A nanobody against a bacterial DUF4258 domain-containing protein

We start with a nanobody of 121 residues, modelled against the strands and neighbouring loops of a bacterial DUF4258 domain-containing protein. Every structure and binding effect here is computed, not measured.

The target sequence: MIEKIRTAVSTGNIEWQKHALERMLERGISRKRVKNILLSGEIIDAYPGDKPYSSFLVYGQDDGDVIHVVAAYDDKSGTCFIITVYRPDLKYFESNLKTRRKK

The starting design: QWQLVESGGGLVQAGGSLRLSCTASGRTIKDYEMGWYRQTAGNEREWVAFITSSDVTVYADSVKGRFTISRDNAKNTVYLQMNSLKPEDTAVYYCARRKAGDSLEDPEIYWGQGTPVTVSS

Here is the predicted structure of the unmutated complex.
Amino acid sequence: MIEKIRTAVSTGNIEWQKHALERMLERGISRKRVKNILLSGEIIDAYPGDKPYSSFLVYGQDDGDVIHVVAAYDDKSGTCFIITVYRPDLKYFESNLKTRRKK
Amino acid sequence: QWQLVESGGGLVQAGGSLRLSCTASGRTIKDYEMGWYRQTAGNEREWVAFITSSDVTVYADSVKGRFTISRDNAKNTVYLQMNSLKPEDTAVYYCARRKAGDSLEDPEIYWGQGTPVTVSS
């Protein structure tokens, strides 16, 4: 899956969801940084939904910042959809910023 | 009170199969996203497979083609059929319930107690 996402990013087959763009503006995260995370990052969780596409949590670092990107992939169009973007909080993630804390 | 109880773990030789079960009590699973995480000794907890209320499934790349998740809403049970097991599948397997559309940074996840699986070489 991660290689399909990377191919979509490299070929410009990206659709930015309104919610993702709003979060990126609020959080000061550029489209370039999101692309860098998807090109070098790893999938650390998945969110199947009632939608036709599952989404995946991608962990990565860009310029020393750890960023989480939620992305979906459509096999038919080869398009990557950016659903949301955030910096992980140690309140919710362990010190590796990949593993969810048990509640 | 909700409870998730995993069973079916154990010791198996590489290439073998196990079927894990997760039975819920107190509330029906039919409207929830259900799935499995696993945690190896001293390591991170990683996702394995999930199934939606509409039977849409997703698998981690490391288990795809070997593992099958299914649900039986009448028995309030989720299954993980694990085939062609490898030593790297050795972990404690946790059943999980998630609500679709919840916070992706801090989703409300209800965890089972875990069932240990050991795959010997």
């Amino acid at each position: 899956m991660i290689e399909k996402i990377r191919t979509a990013v490299s070929t410009g087959n990206i659709e930015w969801q309104k919610h993702a763009l709003e979060r990126m503006l609020e959080r000061g995260i550029s489209r370039k940084r999101v692309k860098n995370i998807l090109l070098s990052g790893e999938i650390i969780d998945a969110y199947p939904g009632d939608k036709p596409y599952s989404s995946f949590l991608v962990y990565g670092q860009d310029d020393g910042d750890v960023i989480h990107v939620v992305a979906a992939y459509d096999d038919k169009s080869g398009t990557c959809f950016i659903i949301t973007v955030y910096r992980p909080d140690l309140k919710y993630f362990e010190s590796n910023l990949k593993t969810r804390r048990k509640k | 009170q909700w409870q998730l109880v995993e069973s079916g773990g154990g010791l198996v030789q590489a290439g073998g199969s196990l079927r894990l079960s997760c039975t819920a009590s107190g509330r029906t699973i039919k409207d929830y996203e259900m799935g499995w995480y696993r945690q190896t000794a001293g390591n991170e907890r990683e996702w394995v497979a999930f199934i939606t209320s509409s039977d849409v499934t997703v698998y981690a790349d490391s288990v795809k083609g070997r593992f099958t998740i299914s649900r039986d809403n009448a028995k309030n049970t989720v299954y993980l059929q694990m085939n062609s097991l490898k030593p790297e599948d050795t972990a404690v397997y946790y059943c999980a319930r998630r609500k679709a559309g919840d916070s992706l940074e801090d989703p409300e996840i209800y965890w089972g107690q875990g069932t240990p699986v050991t795959v010997s070489s």

Numbering runs sequentially along each chain, with no antibody scheme. The nanobody makes much use of its framework: Trp47 lies across target residues Ile43 to Ala46 and Phe56, while the binder's Arg45 and Trp111 rest against target Lys102. Framework Tyr37 and CDR3 Arg98 both engage target Asp45. The binder's Glu33, Phe50, Thr52 and Val58 gather around target Pro48, and CDR3 reaches target Thr84, Tyr92 and Arg100. Each mutation we look at is made in the binder, on the best design so far.

Variant 1. We begin in CDR3, with Pro107 to Trp. Binding-wise, this variant is predicted to be severely impaired. The proline rests against target Arg100, and with tryptophan there is no reliable placement of the binder. The large ring may not fit, or the loop may need proline's rigidity.

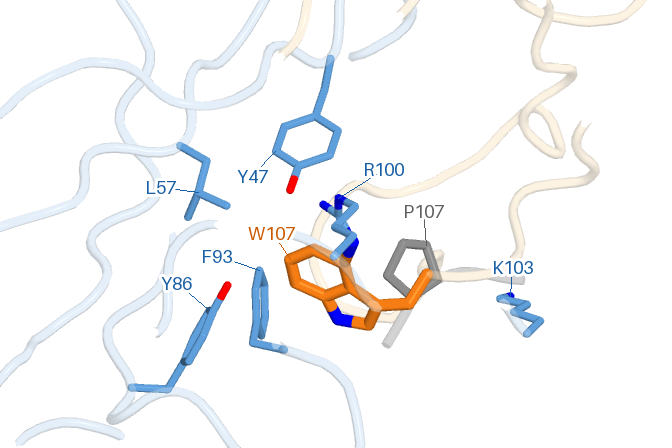
Pro107 to Trp, with the old side chain gray, the new one orange, and target residues including Tyr86, Phe93 and Arg100 blue. Only one of the repeated predictions is pictured each time, with dashes for its possible hydrogen bonds; the description keeps to bonds found in a majority of the models.

Variant 2. When Glu105 to Gly is applied in CDR3, contact with the target should weaken. The glutamate has no consistent partner on the target, yet the glycine variant has no dependable pose. Lost contacts cannot explain this, although glycine may make the loop too flexible.

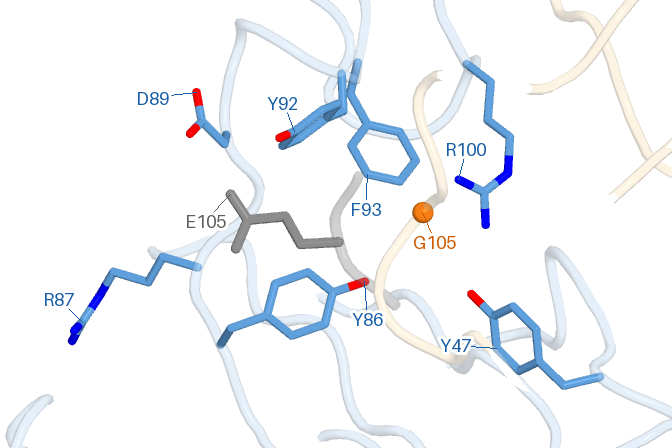
Glu105 to Gly, shown with target residues including Tyr86, Asp89, Tyr92 and Arg100.

Variant 3. With the starting design still the baseline, Val56 to Ser in CDR2 raises predicted affinity. Valine only grazes target Pro48, and serine makes no lasting contact in this model, so the contacts offer little explanation. Perhaps a small polar group suits a largely exposed position. We carry Ser56 forward.

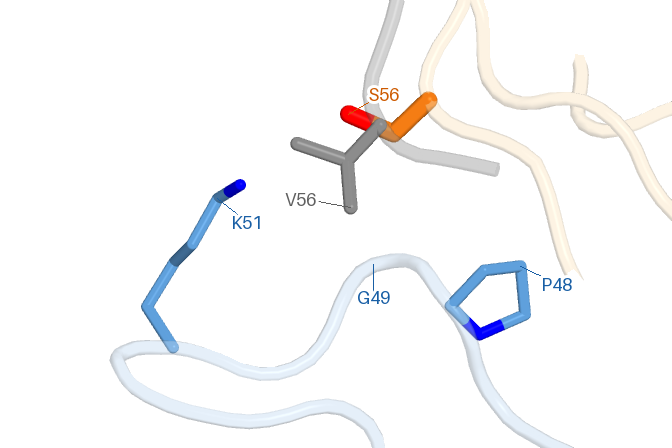
Val56 to Ser, shown with target Pro48, Gly49 and Lys51.

Variant 4. Swapped into the best design so far, Leu104 to Tyr in CDR3 greatly boosts predicted binding. The leucine, which initially lies against target Thr84, touches target His19 in the Ser56 design. Tyrosine nestles against target Tyr47, Asp50, Val70 and Ile83 and hydrogen-bonds to Asp50, while its backbone bonds to target Tyr47 and Arg100. Next door, binder Glu105 gains a hydrogen bond to the backbone of target Asp89 and contact with target Tyr92. A ring with a polar tip seems well matched to a hydrophobic patch edged by an acid. We keep Tyr104.

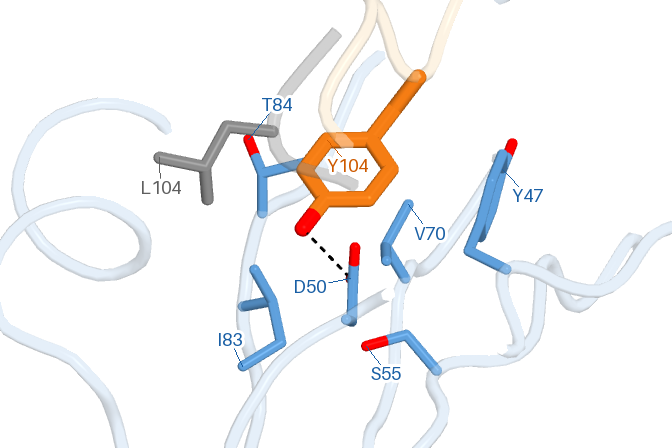
Leu104 to Tyr, with the old binder laid onto the new pose, among target residues including Tyr47, Asp50, Val70 and Ile83.

Variant 5. Now to CDR1, and Glu33 to Asp. In terms of predicted binding, this variant is essentially unchanged. Both acids touch target Pro48 and hydrogen-bond to the backbone of target Gly49, so the shorter one apparently does the same job. Nearby contacts shuffle, with target Ala46 passing from binder Val58 to binder Phe50. Glu33 stays.

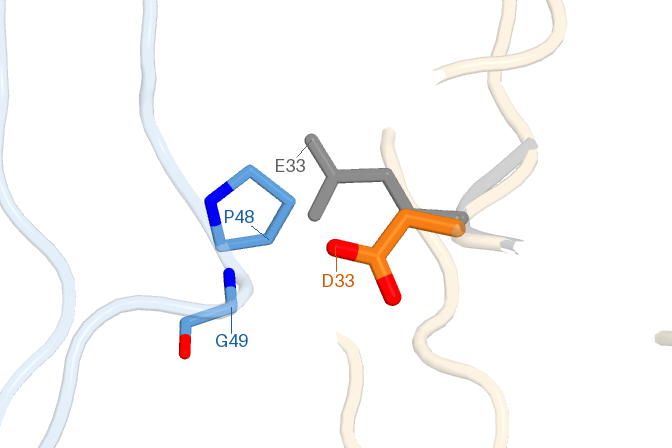
Glu33 to Asp, shown with target Pro48 and Gly49.

Variant 6. When we apply Ser54 to Asp in CDR2, binding should persist much as before. Serine has no regular partner at this stage, whereas aspartate forms a salt bridge with target Lys51. An exposed charge pair may barely repay the cost of displacing water. We stay with Ser54.

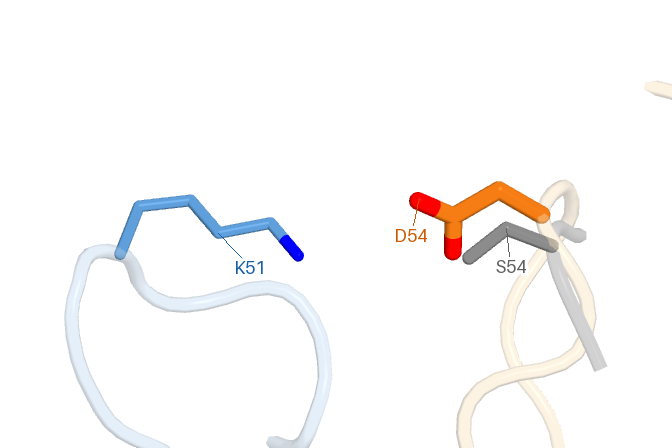
Ser54 to Asp, shown with target Lys51.

Variant 7. Against the best design so far, Tyr104 to Pro lowers computed affinity. Proline retains the backbone hydrogen bonding and still meets target Tyr47 and Val70, but gives up target Asp50 and Ile83. Binder Glu105 also loses its bond to target Asp89. This suggests that the reach of the tyrosine side chain matters.

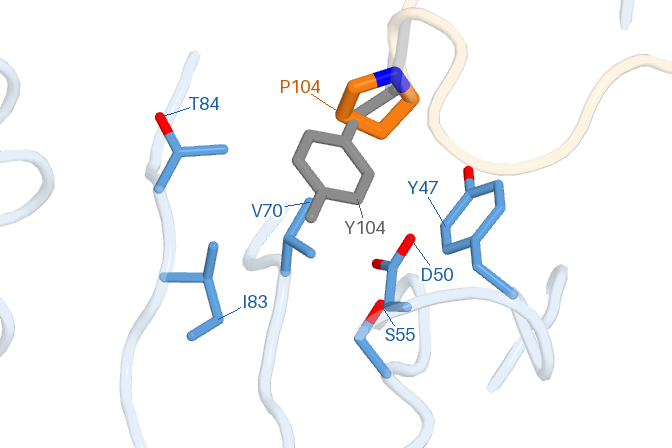
Tyr104 to Pro, among target residues including Tyr47, Asp50, Val70 and Ile83.

Variant 8. Introduced into CDR3, Ile109 to Leu sharply impairs modelled binding. Isoleucine just brushes target Arg100, and leucine sits more fully against it. Binder Arg98 gains contact with target Tyr47, and binder Arg45 no longer has its positive charge close to target Lys102. All of that sounds favorable, so the contacts leave this large loss unexplained.

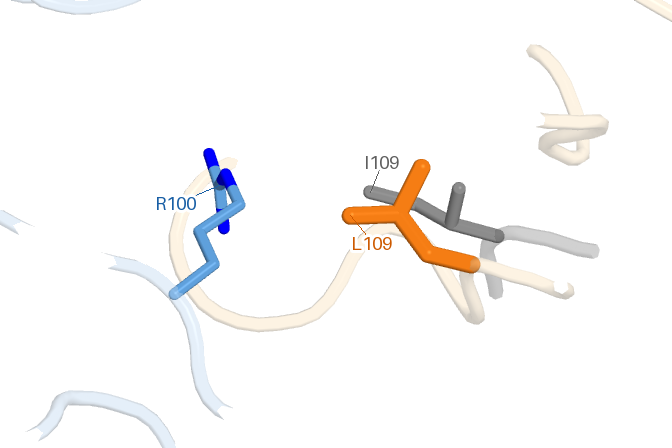
Ile109 to Leu, shown with target Arg100.

Variant 9. As for binding, the Glu33 to Tyr variant is predicted to be about level with the best design so far. Tyrosine keeps the contact with target Pro48 but drops the hydrogen bond to the backbone of target Gly49. With glutamate, aspartate and tyrosine faring alike, that bond looks dispensable and the position tolerant. We retain Glu33.

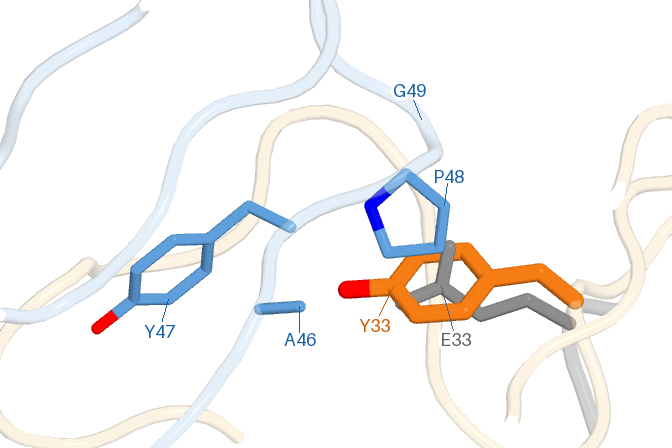
Glu33 to Tyr, shown with target Ala46, Tyr47, Pro48 and Gly49.

Variant 10. When Val58 to Ile is made in CDR2, the hold on the target should stay about the same. Valine touches target Ala46, Pro48 and Phe56, while isoleucine keeps Pro48 and Phe56 and loses Ala46. The extra carbon seems to find nothing useful to fill, and Val58 remains.

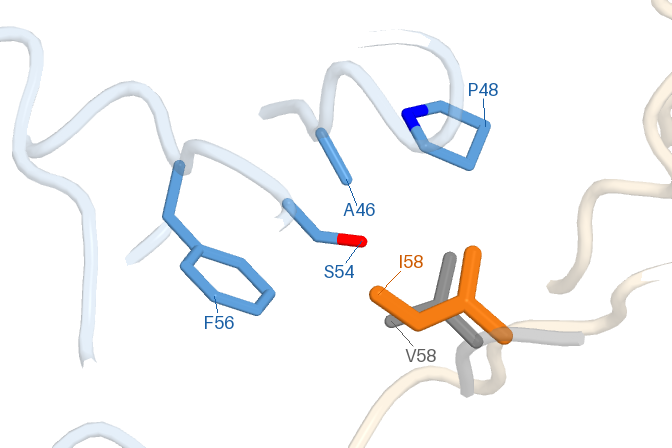
Val58 to Ile, shown with target Ala46, Pro48, Ser54 and Phe56.

Variant 11. With the best design so far as the baseline, Tyr104 to Lys lowers expected affinity. Lysine preserves the backbone bonds, lies along target Tyr47 and Val70, and forms a salt bridge with target Asp50. But packing against target Asp50 and Ile83 disappears, as does the bond from binder Glu105 to target Asp89. A complementary charge apparently cannot replace the ring.

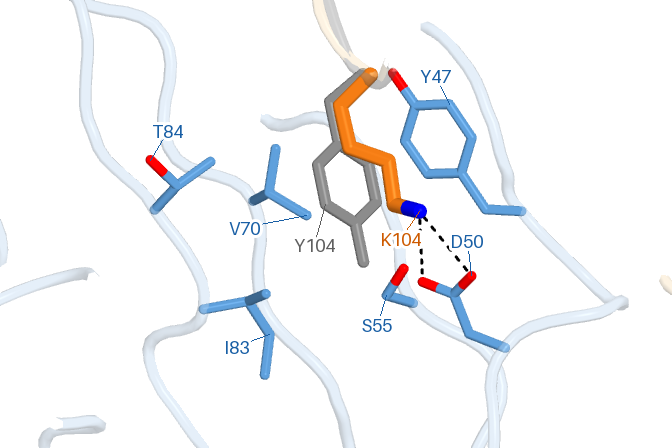
Tyr104 to Lys, among target residues including Tyr47, Asp50, Val70 and Ile83.

Variant 12. Placed in the best design so far, Tyr104 to Asn badly impairs predicted binding. Where tyrosine spans target Tyr47, Asp50, Val70 and Ile83, asparagine leaves us without a trustworthy pose. It is probably too short and polar for this patch, where proline and lysine at least offer some hydrocarbon surface.

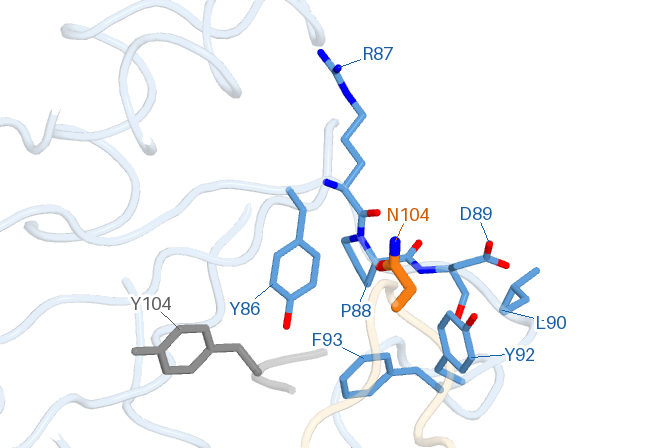
Tyr104 to Asn, with the variant laid onto the earlier design's pose, shown with target residues including Tyr86, Asp89 and Tyr92.

Variant 13. Take Asp106 to Ile, also in CDR3. Binding-wise, this variant is computed to be far weaker. Aspartate touches target Tyr92 and forms a salt bridge with target Lys103. Isoleucine trades that bridge for broader packing against target Tyr86, Tyr92, Phe93 and Arg100. Among other shifts, binder Asp61 loses its hydrogen bonds to the backbone of target Met1 and Ile2. The added packing seems unable to make up for the lost polar contacts.

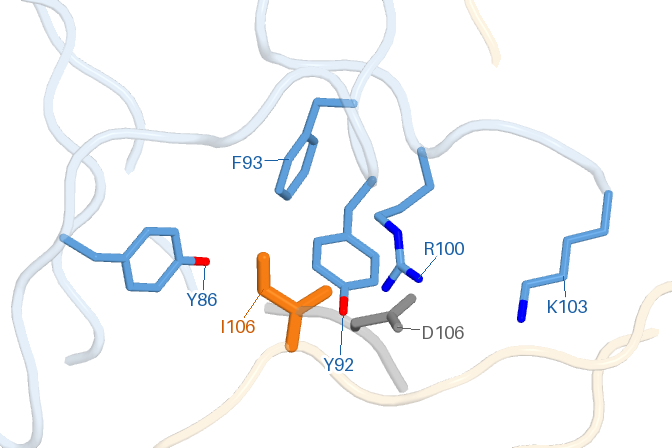
Asp106 to Ile, shown with target Tyr86, Tyr92, Phe93, Arg100 and Lys103.

Variant 14. When Thr52 to Ser is applied in CDR2, binding should strengthen. Both residues lie against target Pro48, and the gain in contacts comes elsewhere: binder Trp47 adds a hydrogen bond to the backbone of target Ile43. Removing a methyl group may let the two surfaces settle together. We carry Ser52 forward.

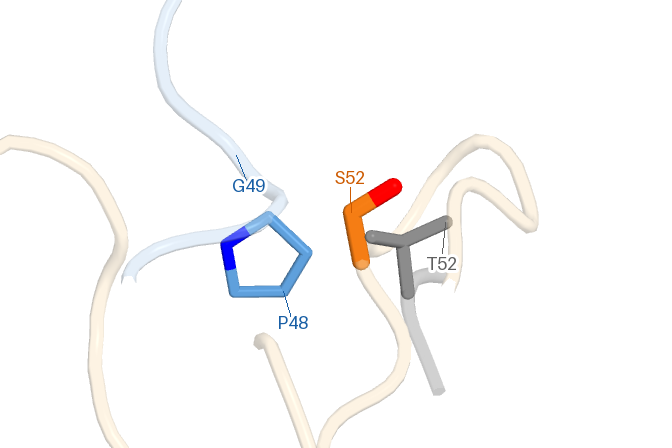
Thr52 to Ser, shown with target Pro48 and Gly49.

Variant 15. Relative to the design carrying Ser52, Ala100 to Ser in CDR3 keeps predicted affinity near baseline. Alanine skims target Gly49, and serine skims both Gly49 and its neighbour Asp50. The hydroxyl appears to find no firm partner, so Ala100 stays.

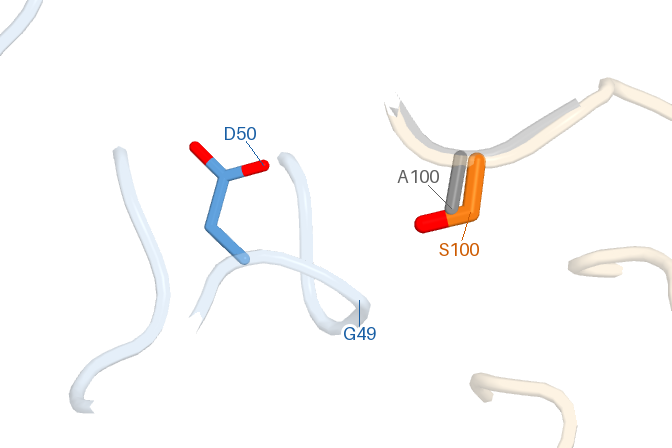
Ala100 to Ser, shown with target Gly49 and Asp50.

Variant 16. Swapped into the best design so far, now with Ser52, Val58 to Ile impairs predicted binding. Both side chains meet target Ala46, Pro48 and Phe56, so the contacts do not tell us why. The same mutation is about neutral alongside Thr52, and one possibility is that the Ser52 interface leaves less room for extra bulk. We keep Val58.

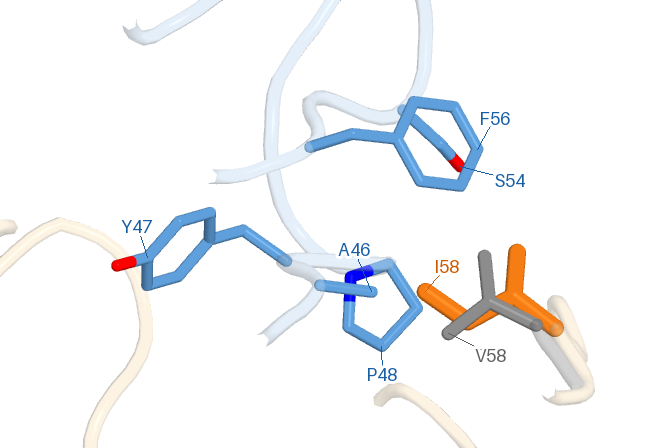
Val58 to Ile, shown with target Ala46, Tyr47, Pro48, Ser54 and Phe56.

The best design overall is therefore variant 14, which combines Thr52 to Ser, Val56 to Ser and Leu104 to Tyr. It is predicted to bind far better than the starting design, and its interface is modelled with confidence.

Its sequence: QWQLVESGGGLVQAGGSLRLSCTASGRTIKDYEMGWYRQTAGNEREWVAFISSSDSTVYADSVKGRFTISRDNAKNTVYLQMNSLKPEDTAVYYCARRKAGDSYEDPEIYWGQGTPVTVSS

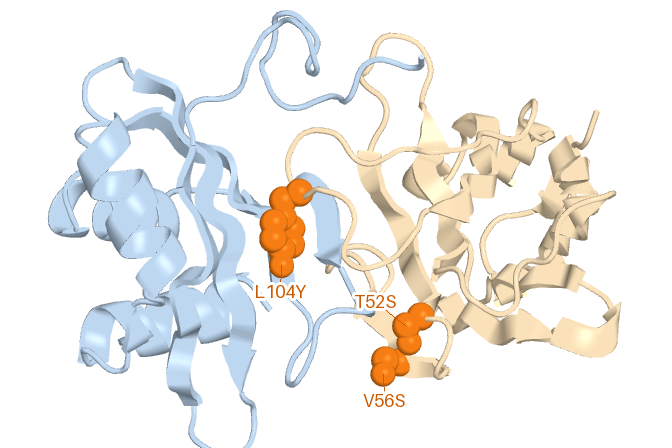
The whole final complex, with the target pale blue, the binder pale orange, and the side chains that differ from the start as orange spheres.

So what does this target want from a binder? Above all, the predictions favor tyrosine at binder position 104, covering target Tyr47, Val70, Ile83 and Thr84 and hydrogen-bonding to target Asp50. Leucine, proline, lysine and asparagine all fall short. Around it they favor keeping binder Glu105, which bonds to the backbone of target Asp89, binder Asp106, paired with target Lys103, and binder Pro107 and Ile109, near target Arg100.

Around target Pro48, the predictions favor compact binder side chains at three positions: serine at 52 and 56, and valine at 58. Binder positions 33, 54 and 100 tolerate the changes tried. The binder's aromatic Trp47 on the target's strand, and its Tyr37 and Arg98 on target Asp45, support both the starting and final models, though no variant tests them.

The predictions argue against glycine at binder position 105, isoleucine for the acid at 106, a bulky ring at 107, and even the conservative leucine at 109. They also give us no reason to count on an extra salt bridge or more packing alone, since either can appear while predicted binding stays level or falls.